Mutating a nanobody against excinuclease ABC subunit A

The starting design was a 121-residue nanobody, modelled with all three of its binding loops (CDR1, CDR2 and CDR3) and part of its framework against a surface of helices and loops. That surface belonged to excinuclease ABC subunit A, or possibly one domain of it. The structures and binding effects here were computed, not measured, and may be mistaken.

Target sequence: MIKSFSDKETRALFEGRRVRRFQAIEAQAARRLQFLDSATRIEDLMLRPSHRFEALSGKRKGQYSIRINDQWRLCFRFADGDAFDVEIVDYH

Starting nanobody: QVQLVESGGALVQPGGSLRLSCAASGFISGIIIMRWYRQAPGKEREWVAGINTRNGDTSYEDSVEGRFTISRDDARNTVYLQMNSLKPEDTAVYYCAARVRVRGELGVLYWGQGTQVTVSS

Predicted complex (target, then binder):
């Protein structure tokens, strides 16, 4: 389950509020957020090849990402069945 | 606290249809997402579908997309799962769950007791 966000706009979208920055991806981002929130194990996040699950490096070492579309990703930490510091990130 | 009561589970033939209901009561203003899960005998519980109760956005597990439709009736605080083109592999106990915001934090998931769906010729 998602336990925290690092971004107020990502939290607002998850809670069903309209977010201007994410208007064009609202449906896709909402689906990915529900997918993340439904996961109970890290392996659950690997089941969809099109999501391109990835362990991040560099400045985001210790985080993971899954694809929203070609331009946007969902970044997060994951521990003990829970997701933390969830953020929608522009990967243009 | 949130209470969830599922209903509508039945025995149906392959290719048939069924509509499940989940009525919510209690602290319903805190509910942000309603979900359906299912658990077949000897298997782990799996997510099926979800609906955001504030904006109506829906999402589905790949194996049910196009066959199942989640919807809600705000006036009754009830969520539905319309299941079409049912297959034997859809046989399971179906659970309703509510994702709730408490004290400004996310972290509570409430569960119903489940309703049995059996797809058999």
């Amino acid at each position: 389950m998602i336990k925290s966000f690092s971004d107020k706009e990502t939290r607002a979208l998850f809670e069903g509020r309209r977010v201007r920055r994410f208007q064009a991806i609202e449906a896709q981002a909402a689906r990915r957020l529900q997918f993340l929130d439904s996961a109970t194990r890290i392996e659950d996040l690997m089941l969809r090849p099109s999501h391109r699950f990835e362990a991040l490096s560099g400045k985001r070492k210790g985080q993971y990402s899954i694809r929203i579309n070609d331009q946007w990703r969902l970044c997060f930490r994951f521990a003990d069945g829970d997701a933390f510091d969830v953020e929608i990130v522009d990967y243009h | 606290q949130v209470q969830l009561v599922e209903s509508g589970g039945a025995l149906v033939q392959p290719g048939g249809s069924l509509r499940l209901s989940c009525a919510a009561s209690g602290f319903i203003s805190g509910i942000i997402i309603m979900r359906w899960y299912r658990q077949a005998p000897g298997k782990e519980r799996e997510w099926v579908a979800g609906i955001n109760t504030r904006n109506g956005d829906t999402s589905y597990e790949d194996s049910v997309e196009g066959r199942f439709t989640i919807s809600r009736d705000d006036a009754r605080n009830t969520v539905y799962l319309q299941m079409n083109s049912l297959k034997p592999e859809d046989t399971a106990v179906y659970y309703c769950a509510a994702r709730v915001r408490v004290r400004g934090e996310l972290g509570v998931l409430y569960w119903g007791q489940g309703t049995q769906v059996t797809v058999s010729s």

Residues are numbered sequentially along each chain, not by an antibody scheme. The nanobody's Ile32, Ile33 and Leu106 gathered around Phe14, on a target helix. Its Arg35 and Arg99 formed salt bridges with target Asp37, while acidic framework residues paired with target Arg31 and Arg48. CDR2 lay along the target from Phe14 to Gly16, and CDR3 reached the target's N-terminus. A script chose the mutations, making each variant from the running best.

The first variant changed Asp57 to Leu in CDR2 and Arg101 to Ser in CDR3, and predicted affinity increased. Asp57 had rested on target Ala30, near the negative charge of target Glu26, whereas leucine lay against target Ala27. Arg101 had formed a salt bridge with target Glu15 but sat close to target Arg11 and Arg17. Serine held Glu15 by a hydrogen bond instead. Both mutations plausibly relieved repulsion between like charges, though neither could be credited alone. This variant became the running best.

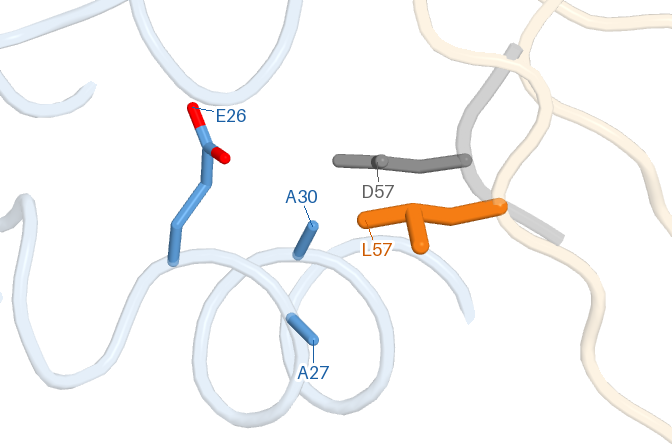
Asp57 to Leu, with the old side chain in gray, the new one in orange, and target Glu26, Ala27 and Ala30 in blue. Here and below, any dashes link polar atoms that lie close in one sampled model; the description keeps to bonds found in a majority of the models.

Changing Ile33 to Leu in CDR1 left predicted affinity about the same. Leucine kept isoleucine's contact with target Phe14 and also reached target Gln34. The two side chains are equal in size and similarly hydrophobic, so either could apparently cover the aromatic ring. The running best kept Ile33.

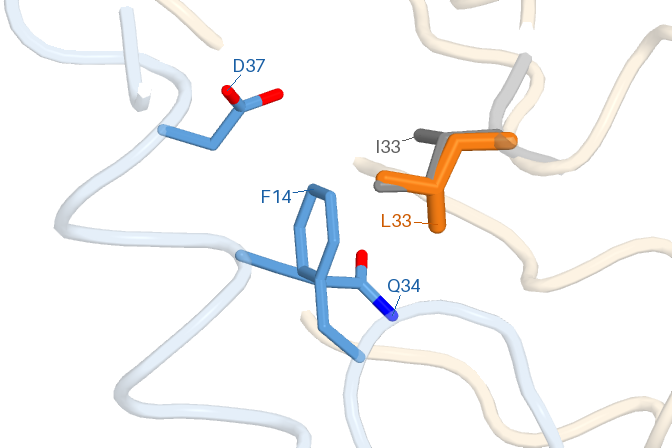
Ile33 to Leu beside target Phe14, Gln34 and Asp37.

Leu109 to Gln, in CDR3, made no clear difference to predicted binding. Both side chains lay against target Met1, suggesting that glutamine's carbon stem could stand in for leucine despite its polar tip. The variant was not adopted.

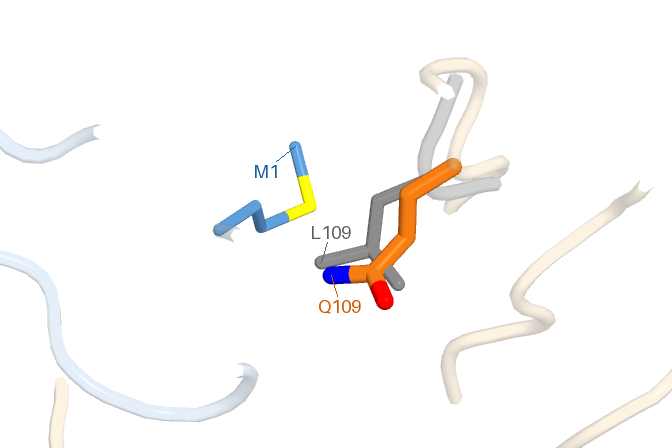
Leu109 to Gln beside target Met1.

The variant changing Arg99 to Lys in CDR3 was expected to be a much weaker binder. Arginine had touched target Met1, hydrogen-bonded to the backbone of target Ile2 and formed a salt bridge with target Asp37. With lysine, the model could not place the nanobody reliably. Positive charge alone was evidently insufficient, perhaps because arginine's broad guanidinium group can engage several partners in a geometry that lysine's amine cannot match.

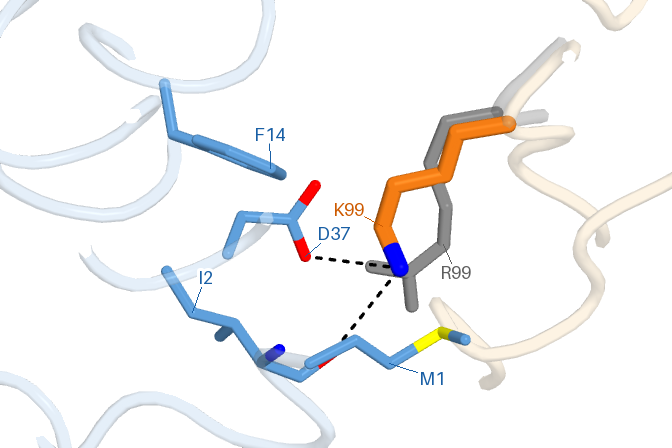
Arg99 to Lys with target Met1, Ile2, Phe14 and Asp37.

Combining Ile33 to Trp with Arg99 to Tyr was predicted to diminish binding greatly. No trustworthy arrangement of the complex emerged, so the new contacts were unknown. Tyrosine could not replace arginine's salt bridge to target Asp37, and tryptophan may have crowded the space isoleucine had occupied beside target Phe14. Neither mutation was kept.

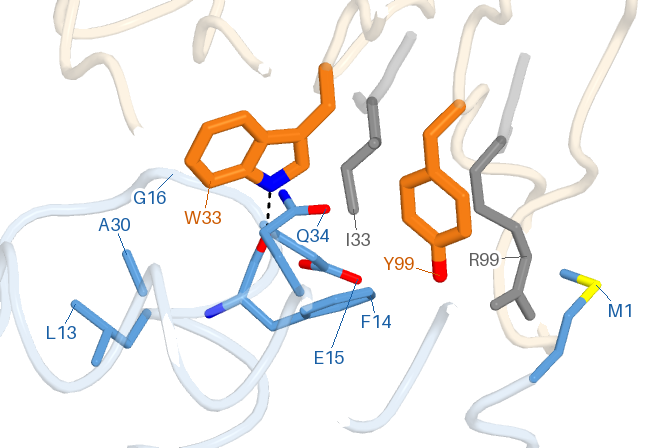
Ile33 to Trp and Arg99 to Tyr, with target residues including Met1, Phe14 and Gln34.

Asn52 to Trp, in CDR2, was predicted to boost binding. Asparagine had hydrogen-bonded to the backbone of target Phe14. Tryptophan preserved that bond and extended onto the target's helical Ala30 and Gln34. Nearby, the nanobody's Arg35 and Trp47 gained contacts with target Gln34, while its Ser59 and Tyr60 lost hydrogen bonds to target Gln34 and Arg48, respectively. Tryptophan's ring combines a hydrogen-bond donor with a broad nonpolar face, which probably let it do asparagine's job while burying more surface. Trp52 joined the running best.

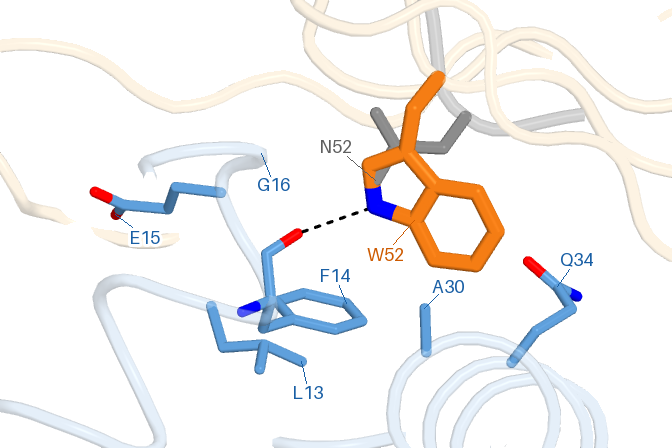
Asn52 to Trp with target Leu13 through Gly16, Ala30 and Gln34.

With Arg99 to Trp, predicted affinity decreased sharply. The model no longer settled on a dependable binding position. Tryptophan offered bulk but no charge to pair with target Asp37, and it probably could not reproduce arginine's link between that residue and the target's N-terminus. Arg99 stayed.

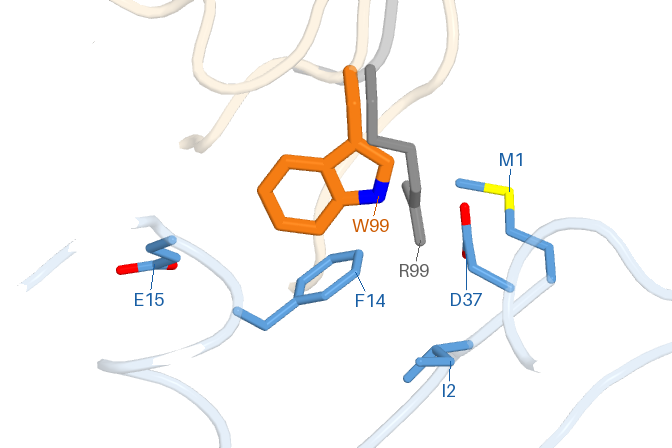
Arg99 to Trp with target Met1, Ile2, Phe14, Glu15 and Asp37.

Ile32 to Trp in CDR1, together with Arg99 to Tyr, made the nanobody far less likely to bind, by the model. Ile32 had nestled against target Phe14 and Glu15, but the new complex was too uncertain to interpret. Losing Arg99 could have accounted for the result by itself, so this discarded variant said little about tryptophan at position 32.

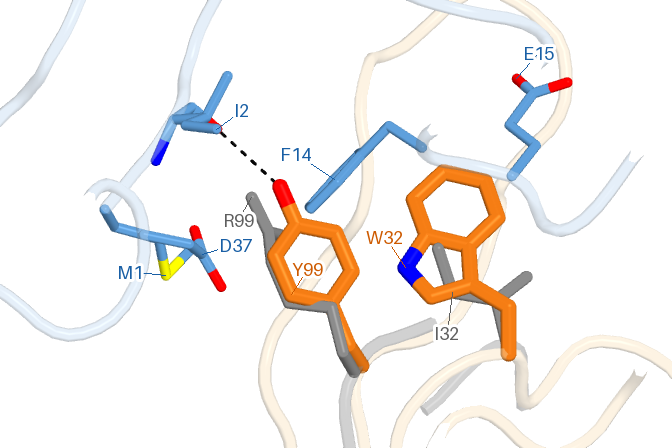
Arg99 to Tyr and Ile32 to Trp with target Met1, Ile2, Phe14, Glu15 and Asp37.

A variant pairing Trp52 to Asn with Arg99 to Leu was expected to be a far weaker binder. Its placement on the target was also unresolved. It gave up both the ring that had covered target Ala30 and Gln34 and a charge that had paired with target Asp37, and both losses may have mattered. The running best was unchanged.

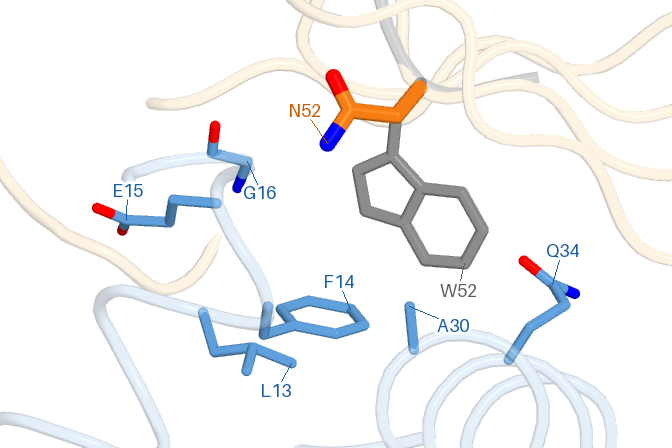
Trp52 to Asn, with the variant laid onto the earlier design's pose, near target Phe14, Ala30 and Gln34.

Thr58 to Val in CDR2 and Gly104 to Leu in CDR3 together left predicted binding essentially level. Neither residue at position 58 made a persistent contact with the target. Position 104 hydrogen-bonded to target Arg11 through its backbone both before and after, which may be why adding a side chain was tolerated. The nanobody's Ser101 also gained a hydrogen bond to that arginine, but the mutations were not carried forward.

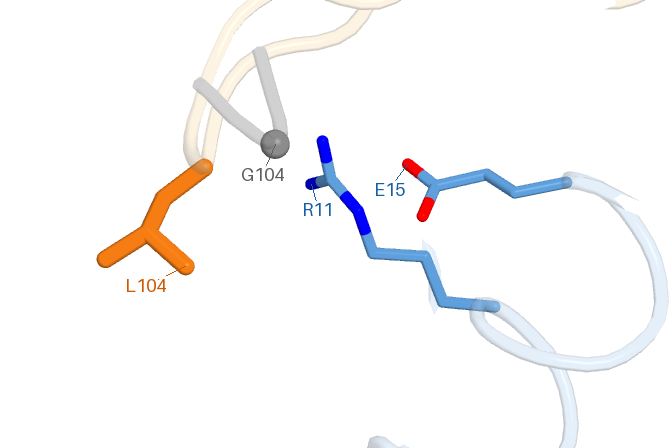
Gly104 to Leu beside target Arg11 and Glu15.

Changing Ile32 to Arg in CDR1 and Arg54 to Ala in CDR2 caused a large decrease in predicted affinity. Where isoleucine had contacted target Phe14 and Glu15, arginine only grazed Glu15. Ala54 still touched target Gly16 but no longer reached target Arg17, and the nanobody's Ser101 lost its hydrogen bond to target Glu15. Removing a positive charge near Arg17 might have been useful, but any benefit seemed outweighed by the poorer fit. Both mutations were dropped.

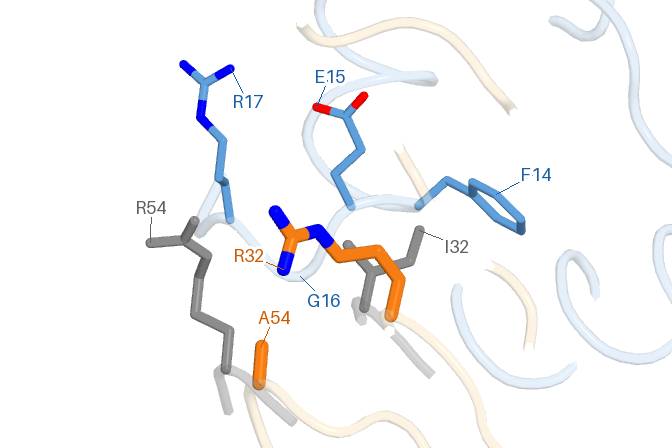
Arg54 to Ala and Ile32 to Arg with target Phe14 through Arg17.

Arg35 to Leu in CDR1, combined with Leu57 to Lys, was predicted to diminish binding severely. Arg35 had hydrogen-bonded to target Gln34 and formed a salt bridge with target Asp37, whereas leucine merely brushed Gln34. The nanobody's Ile32 also lost contact with target Phe14, and its Arg99 lost the bond to target Ile2. Lys57 added a salt bridge to target Glu26, which leucine had simply rested against, but this apparently could not offset the disruption. The variant was set aside.

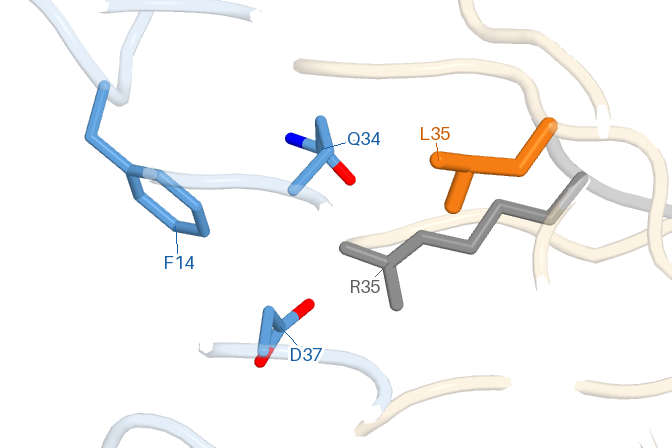
Arg35 to Leu with target Phe14, Gln34 and Asp37.

After Leu106 to Val in CDR3, predicted affinity hardly moved. The shorter side chain lost touch with target Ile2 but stayed against target Phe5 and Phe14, while a few contacts shifted elsewhere. Covering those aromatic rings may have been the main job of this position. The running best retained leucine.

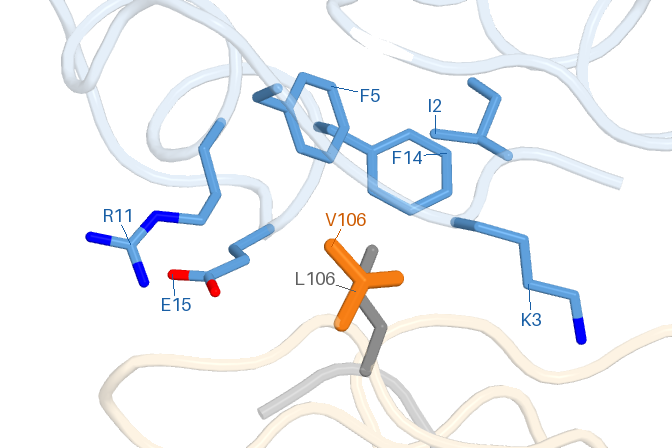
Leu106 to Val with target residues including Ile2, Phe5 and Phe14.

The variant combining Thr58 to Lys with Leu109 to Gln was expected to be a stronger binder. In the running best, Leu109 had only skimmed target Met1, and glutamine made fuller contact. The nanobody's Ser101 also settled against target Glu15. Lys58, like threonine, had no consistent partner on the target. Since Gln109 alone had been neutral in an earlier design, the gain could have come from Lys58, from the pairing or from the changed background, and the contacts did not settle which. Both mutations entered the running best.

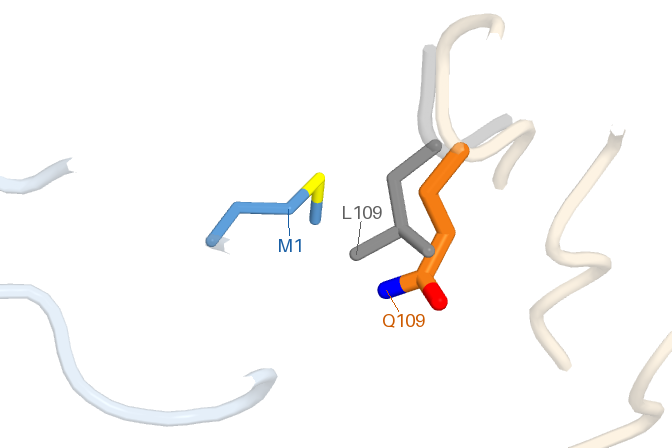
Leu109 to Gln next to target Met1.

Ile28 to Thr in CDR1, with Leu57 to Asp, made binding much less likely, by the model. Position 28 had no regular contact with the target in either form. Leu57 had lain against target Glu26, but aspartate made only a glancing contact with target Gln34. Among other rearrangements, the nanobody's Trp52 and Arg35 lost their hydrogen bonds to target Phe14 and Gln34. Repulsion from Glu26 may have displaced CDR2, although an indirect effect of Thr28 remained possible. Neither mutation was retained.

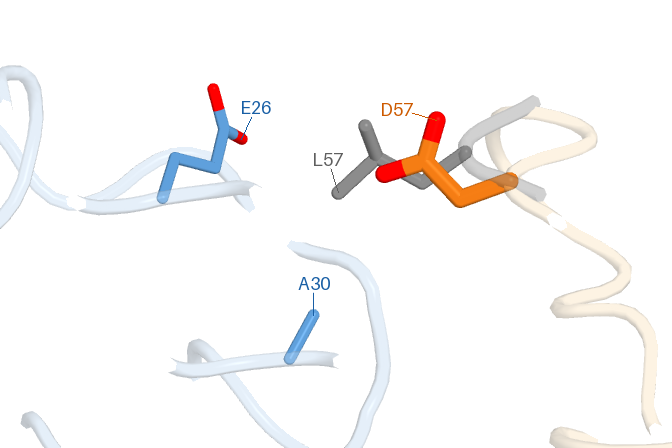
Leu57 to Asp near target Glu26 and Ala30.

When Arg35 to Lys was paired with Leu57 to Lys, predicted affinity decreased. Lys35 preserved the hydrogen bond to target Gln34 and the salt bridge to target Asp37, and Lys57 paired with target Glu26. However, the nanobody's Ile33 came away from target Phe14, and its Arg54 and Asn55 no longer pressed against target Gly16, while new framework contacts appeared. The nanobody seemed to have shifted, keeping its charge pairs at the cost of close packing. Either mutation could have been responsible, and neither was kept.

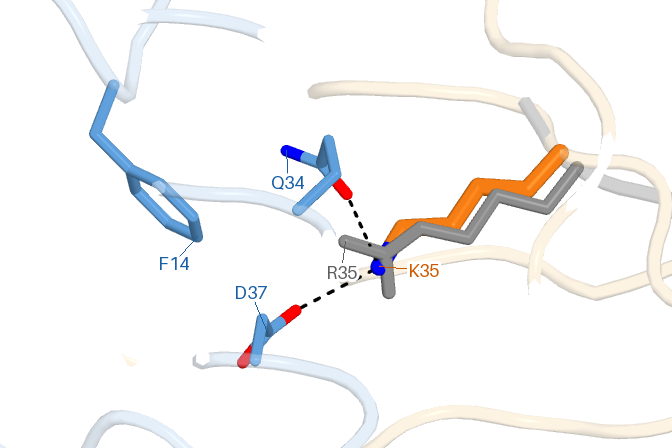
Arg35 to Lys with target Phe14, Gln34 and Asp37.

Ile33 to Val was predicted to diminish binding greatly. Valine, just one carbon smaller, lost isoleucine's contact with target Phe14 and scarcely reached target Gln34. Contacts gained by the nanobody's Arg35, Trp47 and Trp52 did not compensate. Given that leucine had been tolerated, this position appeared to need a hydrophobic side chain long enough to reach the ring. Isoleucine stayed.

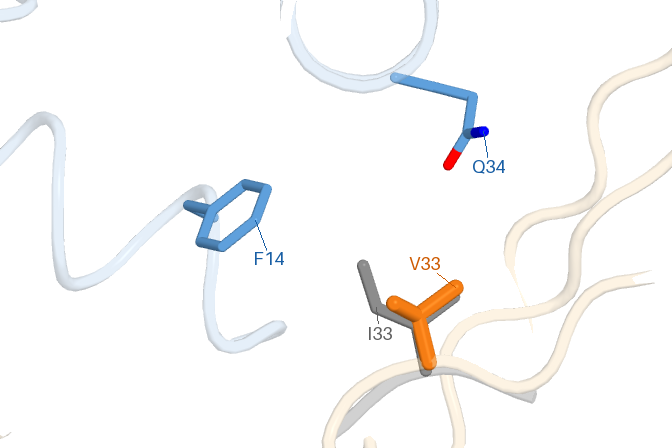
Ile33 to Val beside target Phe14 and Gln34.

With Ser101 to Tyr and Gln109 to Tyr, both in CDR3, the nanobody was expected to be a much weaker binder. Tyr101 still touched target Glu15 but exchanged serine's hydrogen bond to it for one to target Arg11. Tyr109 stayed against target Met1 and added a hydrogen bond to target Asp37, while the nanobody's Leu106 lost contact with target Lys3. These contacts did not readily explain so large a drop, though the bulky rings may have strained the loop. The variant was discarded.

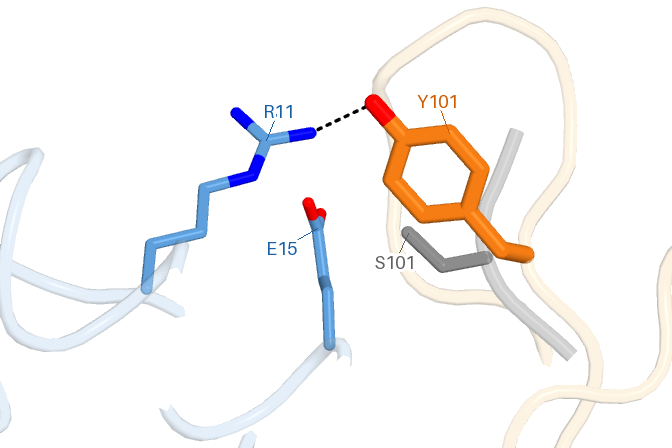
Ser101 to Tyr beside target Arg11 and Glu15.

Trp52 to Asn and Leu57 to Asp restored two starting residues, and predicted affinity decreased steeply. Tryptophan's hydrogen bond to target Phe14 and its contact with target Ala30 gave way to faint contacts along target Phe14 through Gly16. Asp57 left target Glu26 and found no lasting partner, and the nanobody's packing around target Glu15 and Arg17 loosened. This agreed with the earlier results at both positions, though it did not separate their contributions.

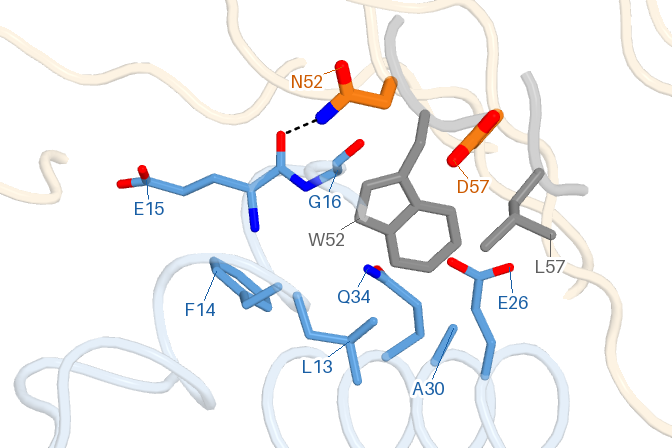
Trp52 to Asn and Leu57 to Asp, with target residues including Phe14, Glu26, Ala30 and Gln34.

The best design overall carried five mutations: Asn52 to Trp, Asp57 to Leu, Thr58 to Lys, Arg101 to Ser and Leu109 to Gln. It was expected to be a much stronger binder than the starting nanobody, and its interface was modelled with confidence.

Final nanobody: QVQLVESGGALVQPGGSLRLSCAASGFISGIIIMRWYRQAPGKEREWVAGIWTRNGLKSYEDSVEGRFTISRDDARNTVYLQMNSLKPEDTAVYYCAARVSVRGELGVQYWGQGTQVTVSS

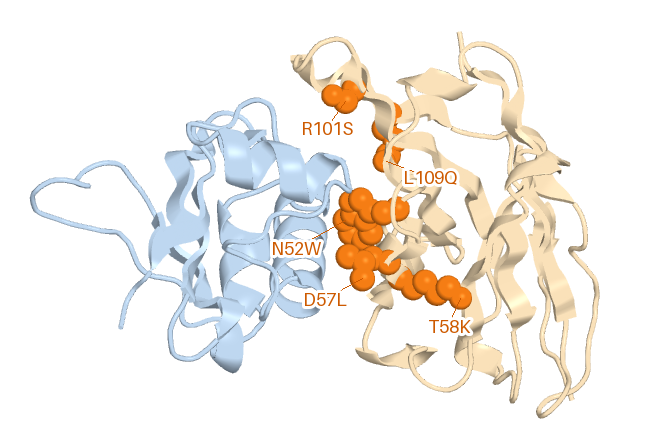
The whole final complex, with the target in pale blue, the nanobody in pale orange and the side chains that differ from the start as orange spheres.

For this target, the predictions favored a binder that surrounded target Phe14 with hydrophobic side chains and met target Asp37 with arginines. On the nanobody, that meant isoleucine at 32, isoleucine or leucine at 33, and leucine or valine at 106. Arginine at 99 was the clearest requirement, since even lysine could not replace it. Arginine was also favored at 35, although that position, like 32, was only changed alongside another. Tryptophan at 52 improved predicted binding by itself, apparently by joining a bond to the target's backbone with contact on a neighboring helix.

With less certainty, because the evidence came from paired mutations, the predictions favored leucine at nanobody position 57, a small polar residue at 101, and lysine at 58 together with glutamine at 109. They argued against replacing Arg99, shortening Ile33, placing an acid near target Glu26 or putting bulky rings at both 101 and 109. They also gave no reason to pursue a new salt bridge at the cost of the packing around target Phe14.